Client: My target is UPF0102 protein C0186_00275: MGRIDLGKDGEKLAVDYLLSRGYKILEKNFRTPIGEIDIIAKHGEYIVIVEVKRRMSENFGNPEIAVNYRKQEKLKKLALFYLSKLGKEYPVRFDVIAIKDKQIEHIENAFY

My starting design is a nanobody, numbered sequentially along its chain: QVQLVESGGGLVRPGGSLRLSCAASGSVSGIDLTGWYRQAPGKQRELVARIFSDGSTNYADSVKGRFTISRDNAKNAVYLQMNSLKPEDTAVYYCNALQLSRILRSYWGQGTQVTVSS

Backbone model:
């Protein structure tokens, strides 16, 4: 483990933020054989897959949308575990919530 | 814009084998996940096996070690090899394909009957 994990307090902040913005929380820490999704939510007609990130103090740049290609592909595969259970077609969105010192930056449609 | 046609079903005795085929046509390059589901009369449809575009697979516990899913990209076909068949495997087997972009698209075949009976 080469980084400080966000912990339950950070995930709670993200959940509370999303609820305050009118999202419905469908799953927290949705587990699959290959990993887990931090938050699955619904907003309007969208199923929203949410990655929660903590910005480390040494990062000079702004990491809020920096989900590398390999992680993007993993998140899409993880989402398919959940989505394959649904009975109908939905628009799907991948969002990032970046947290620094309790400040939240929510990036909608971070990738697709 | 993806069409799926299943084949290979039939009547087989317990302990026998069948190989199901799912032929895909249309916009097949965008398929992210193909799977086999089955539905017995009066029961809900359940996952049997699935194969992701990267080739990795996932199986229901009830079929692990007996069924194998595979893919032939040249033929745009996905197969389910079913060995050591049991009466409880009796069902209509459906092929499903998912395309995930900004909208989840889901395509189903019409199904093929598998009956395992003495």
């Amino acid at each position: 483990m080469g980084r400080i994990d966000l912990g339950k307090d950070g995930e709670k902040l993200a959940v509370d933020y999303l609820l305050s913005r009118g999202y419905k929380i469908l799953e927290k820490n949705f587990r699959t054989p290959i990993g887990e999704i931090d938050i699955i939510a619904k907003h309007g007609e969208y199923i929203v897959i949410v990655e929660v990130k903590r910005r480390m103090s040494e990062n000079f740049g702004n990491p809020e949308i920096a989900v590398n290609y390999r992680k993007q592909e993993k998140l899409k595969k993880l989402a398919l575990f959940y989505l394959s259970k649904l009975g109908k077609e939905y628009p799907v969105r991948f969002d990032v919530i970046a947290i620094k010192d309790k400040q939240i930056e929510h990036i909608e449609n971070a990738f697709y | 814009q993806v069409q799926l046609v299943e084949s290979g079903g039939g009547l087989v005795r317990p302990g026998g084998s069948l190989r199901l085929s799912c032929a895909a046509s249309g916009s097949v390059s965008g398929i992210d996940l193909t799977g086999w589901y089955r539905q017995a009369p009066g029961k809900q449809r359940e996952l049997v096996a699935r194969i992701f575009s990267d080739g990795s697979t996932n199986y229901a516990d009830s079929v692990k070690g007996r069924f194998t899913i595979s893919r032939d990209n040249a033929k745009n076909a996905v197969y389910l090899q079913m060995n050591s068949l049991k009466p409880e495997d009796t069902a209509v087997y459906y092929c499903n394909a998912l395309q995930l972009s900004r909208i989840l698209r889901s395509y189903w075949g019409q199904g093929t009957q598998v009956t395992v009976s003495s």

How does it sit?

Consultant: All structures and binding changes here are computed predictions, not lab measurements. The nanobody lies against a target helix and the neighboring loop and strand. From CDR1, L33 touches target L80. In CDR2, F52 rests against target K77, L80 and F81. D54 forms a salt bridge with target K77, S56 hydrogen-bonds to that lysine, and R50 meets target F81 and S84.

In CDR3, L98 contacts target L80 and S84, L100 nestles among target L80, L83, V92 and F94, and L104 touches target L83. The backbones of R102 and L104 hydrogen-bond to those of target V92 and Y90, while R105 and S106 engage target E89.

Client: Does the L104->F candidate retain less affinity than the starting design?

Consultant: No, it is predicted to hold more. This CDR3 residue keeps its contact with target L83 and its backbone bond to Y90, and now reaches L80 too. The larger ring probably covers the helix's hydrophobic face better. This becomes the parent, the best design so far.

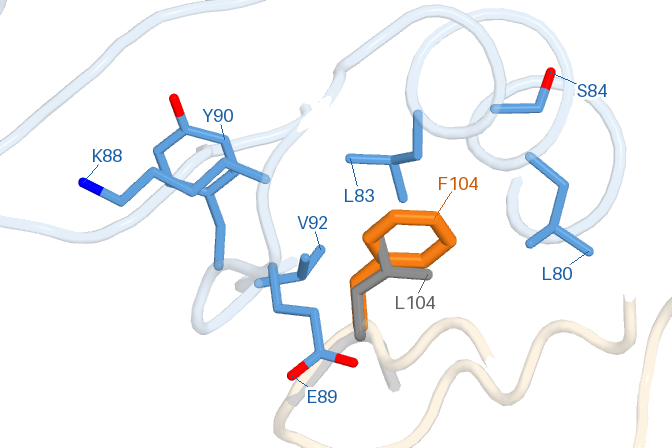
L104->F near target L80, L83 and Y90, with the old side chain gray, the new one orange and target residues blue. Each close-up shows one of several predicted models, with close polar atoms joined by dashes; the text follows the consensus of the predictions, so the two can differ.

Client: Should N58->D with L98->A be avoided?

Consultant: No, the pair boosts predicted binding. In CDR2, D58 settles against target F81, which asparagine only grazed. Alanine at 98 gives up target S84 and scarcely reaches L80. Hydrogen bonds from R50 to target S84 and from S106 to target E89 also disappear, so the contacts don't readily explain the gain. Both substitutions enter the parent, with neither individually credited.

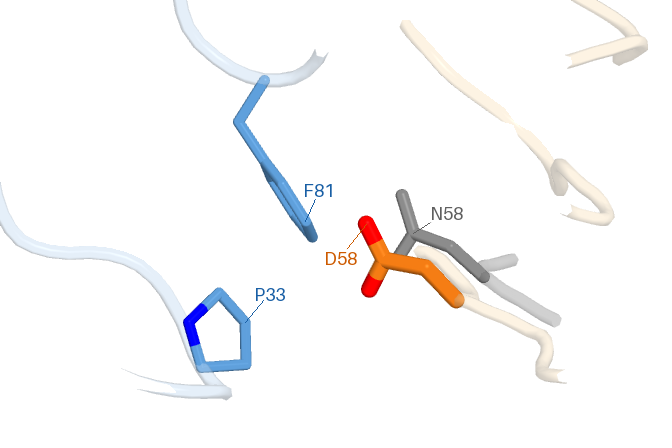
N58->D with target P33 and F81.

Client: Can I order A98->G with S101->R without worrying about losing binding?

Consultant: No, binding likely drops sharply. Glycine loses the faint touch on target L80, while R101 in CDR3 gains contact with target Y112 where serine had none. Other contacts appear too, including I103 with target P91. Glycine might loosen the loop, but the cause is unclear. The parent stays.

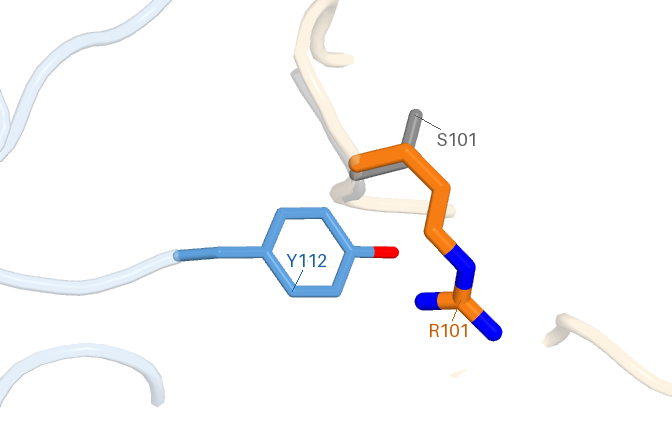
S101->R beside target Y112.

Client: How would you describe the impact of I103->F with F104->L?

Consultant: Strongly negative, most likely, and the candidate has no reliable placement on the target. In the parent, I103 brushes target Y90 and P91, and F104 covers target L80 and L83. Leucine undoes the earlier gain, but the starting design docks with it, so the bulky ring at 103 may contribute too.

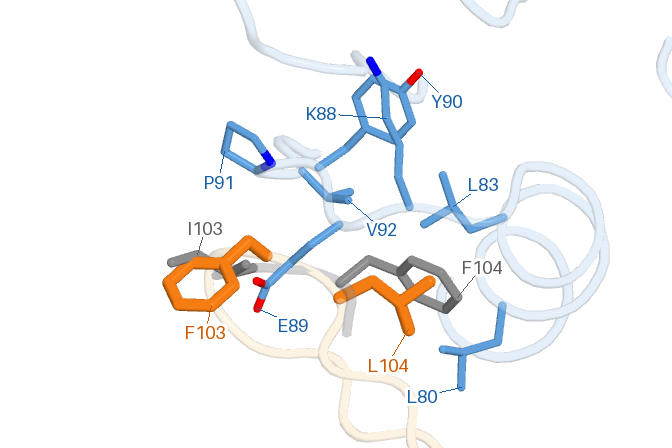
I103->F and F104->L near target L80, L83, Y90 and P91.

Client: What's the binding outcome of S56->A with R105->F?

Consultant: A large predicted reduction. Alanine cannot make serine's hydrogen bond to target K77. Phenylalanine still lies against target E89, but without arginine's salt bridge. Both charged target residues lose a polar partner, which plausibly explains the drop, though the shares can't be separated.

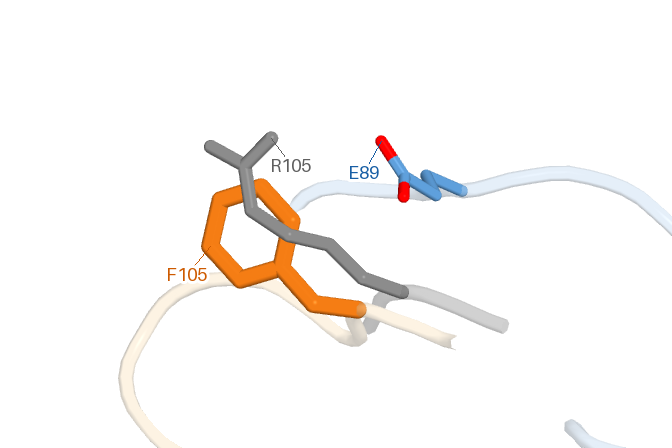
R105->F beside target E89.

Client: Does R50->Y with L100->V retain less affinity than the parent?

Consultant: Yes, far less is predicted, and no dependable binding arrangement emerges. The parent's R50 leans on target F81, and L100 reaches target K76, L80, L83 and V92. Valine may be too short for that site, or tyrosine may fit poorly where a flexible, charged chain sat.

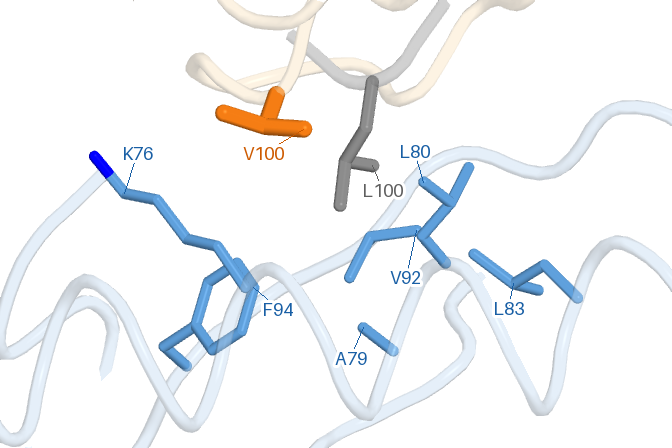
L100->V among target K76, L80, L83 and V92.

Client: Should S106->L be avoided?

Consultant: Not necessarily; it's predicted to be neutral. Serine has no steady contact in the parent, whereas leucine lies along target G87 and K88 and makes a backbone hydrogen bond to E89. Elsewhere, binder D32 gains target L80 and D58 loses target F81. The changes may offset each other, and the parent stays.

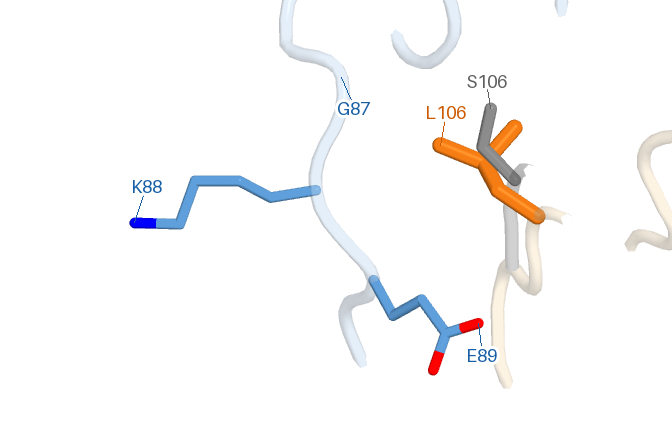
S106->L along target G87, K88 and E89.

Client: Can I order L33->V without worrying about losing binding?

Consultant: No, binding likely drops. Both side chains touch target L80 from CDR1, so no lost contact explains it. The shorter, beta-branched valine may fit less snugly or support nearby loops differently.

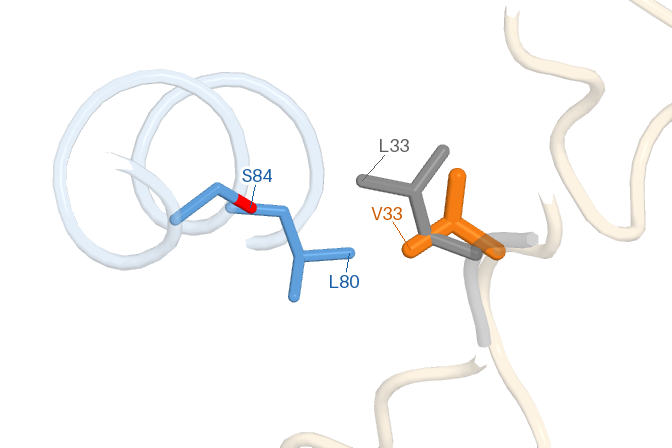
L33->V near target L80 and S84.

Client: How would you describe the impact of R105->H?

Consultant: Negligible, most likely. Histidine stays against target E89, replacing the salt bridge with a hydrogen bond, and binder S106 regains its backbone bond to that glutamate. A polar partner seems sufficient here, even without a full charge. The parent keeps arginine.

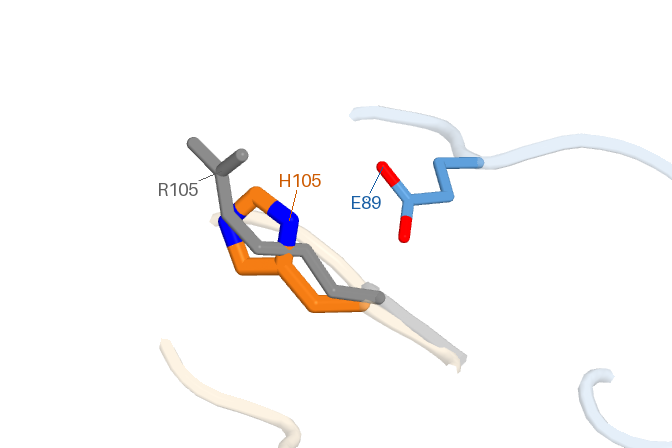
R105->H beside target E89.

Client: What's the binding outcome of A98->Q with S106->L?

Consultant: A predicted improvement. Where alanine only skimmed target L80, glutamine reaches target S84 and hydrogen-bonds to it. L106 again contacts target G87, K88 and E89, and D58 again leaves target F81. Since S106->L alone is neutral, glutamine appears to make the difference, at least alongside L106, probably because its amide suits the serine hydroxyl. Both substitutions join the parent.

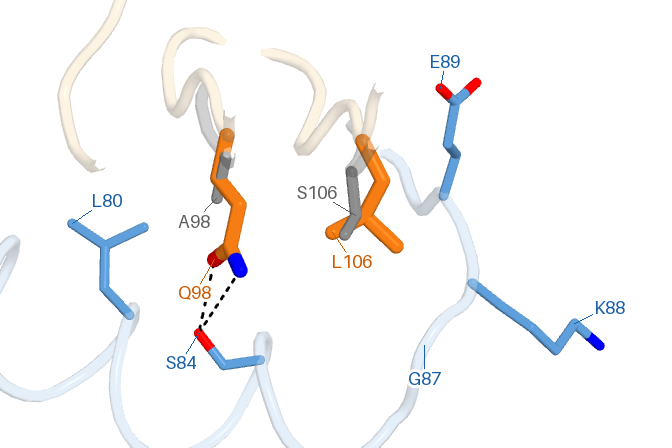
A98->Q and S106->L near target S84, G87, K88 and E89.

Client: Does L33->G with F104->T retain less affinity than this parent?

Consultant: Yes, far less is expected, and the complex can't be placed with confidence. In this parent, L33 just grazes target S84, while F104 spans target L80, L83 and K88. Small, polar threonine can hardly replace that ring, and glycine may also destabilize CDR1.

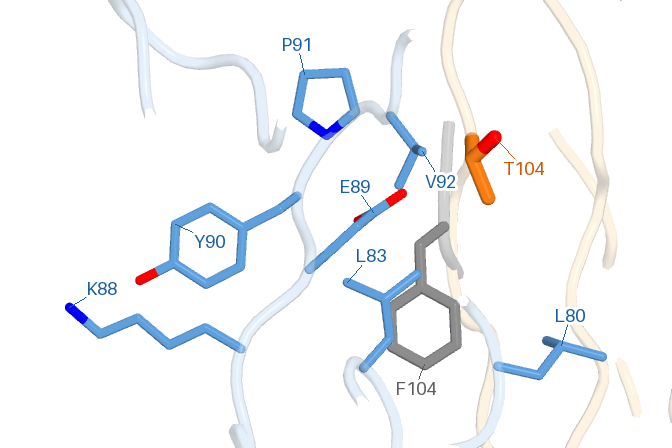
F104->T near target L80, L83, K88 and Y90.

Client: Should R50->T with R102->L be avoided?

Consultant: Yes, predicted binding drops steeply. Threonine loses arginine's contact with target F81. L102 preserves the backbone bond to target V92 but no longer touches Y112, and binder Q98 loses its bond to target S84. Long arginine chains can lie against aromatic rings, so reach may matter at either position.

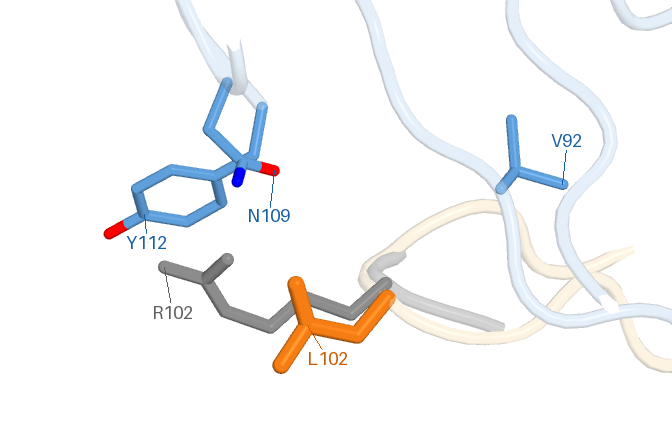
R102->L near target V92, N109 and Y112.

Client: Can I order R50->W with F104->M without worrying about losing binding?

Consultant: No, binding likely falls a long way, with no trustworthy docking to inspect. Tryptophan puts rigid bulk where R50 meets target F81. Methionine is hydrophobic, but lacks the flat ring that covers target L80 and L83. Either could be responsible.

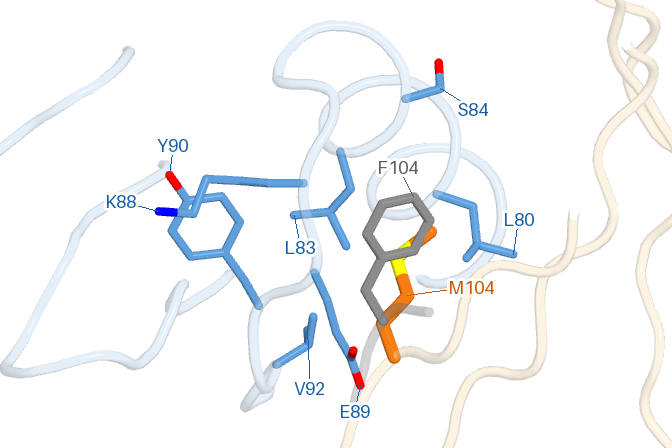
F104->M near target L80, L83, K88 and Y90.

Client: How would you describe the impact of L33->K with L106->D?

Consultant: Very negative, most likely, and the binder's position becomes uncertain. Lysine brings charge to a leucine site near target S84. Aspartate replaces the leucine lying along target G87 and K88, and might be repelled by target E89. Neither effect is isolated.

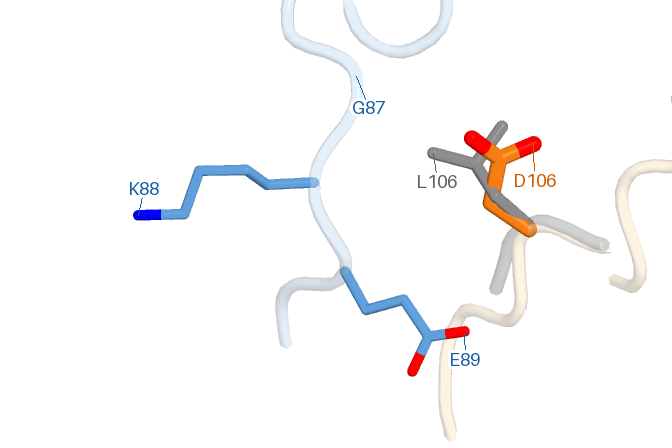
L106->D, laid onto the parent's pose, near target G87, K88 and E89.

Client: What's the binding outcome of L106->H?

Consultant: A predicted reduction. Histidine touches target S84 instead of G87 and K88, and the backbone bond to target E89 goes. Leucine seems better at holding this end of CDR3 along the target's loop.

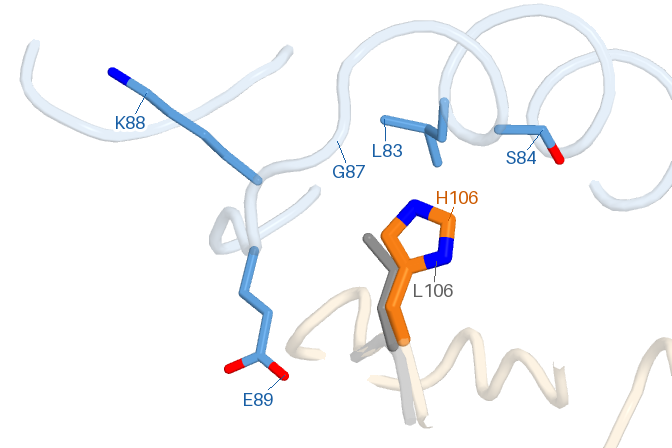
L106->H near target S84, G87, K88 and E89.

Client: Does F52->Q retain less affinity than the parent?

Consultant: Yes, far less is predicted, with no convincing bound arrangement. The parent's F52 rests against target L80, F81 and K77. A polar amide presumably can't replace that broad nonpolar surface, and as the only substitution, it marks this CDR2 ring as a likely anchor.

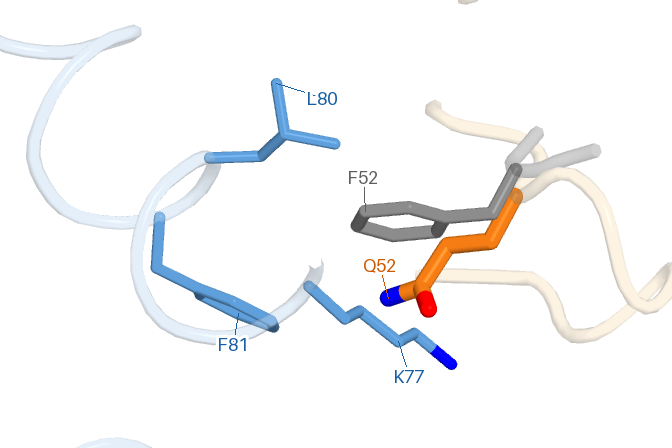
F52->Q, laid onto the parent's pose, near target K77, L80 and F81.

Client: Which design comes out best overall?

Consultant: The one carrying N58->D, L98->Q, L104->F and S106->L. It has a confidently modelled interface and is predicted to bind far better than the start.

Its sequence is: QVQLVESGGGLVRPGGSLRLSCAASGSVSGIDLTGWYRQAPGKQRELVARIFSDGSTDYADSVKGRFTISRDNAKNAVYLQMNSLKPEDTAVYYCNAQQLSRIFRLYWGQGTQVTVSS

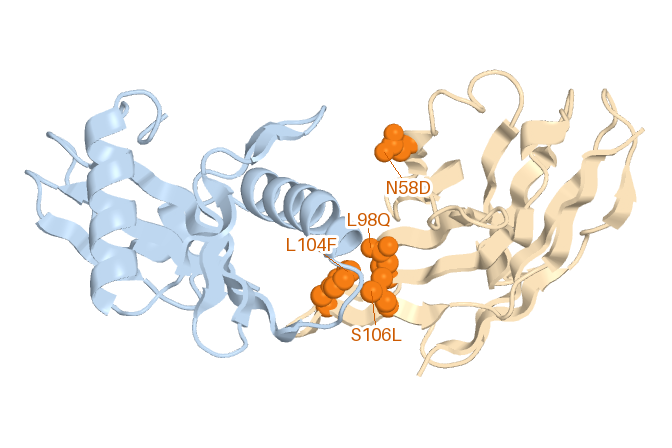
The final complex, with the target pale blue, the binder pale orange and side chains that differ from the start as orange spheres.

Client: So what does this target want from a binder?

Consultant: The predictions favor hydrophobic cover over target L80, F81 and L83, with phenylalanine at binder 52 and 104. They also favor keeping leucine at 33 and, on less direct evidence, at 100. Around that core they favor polar partners: Q98 for target S84, D54 and S56 for target K77, and arginine or histidine at 105 for target E89. The CDR3 backbone pairs with target Y90 and V92 in the best design, and leucine suits 106 better than histidine.

They argue against a polar amide at 52 and valine at 33. Replacing R50 or R102, shrinking F104, removing the polar groups at 56 and 105, or putting glycine or charge at 33 also looks risky, though those warnings come mainly from paired substitutions.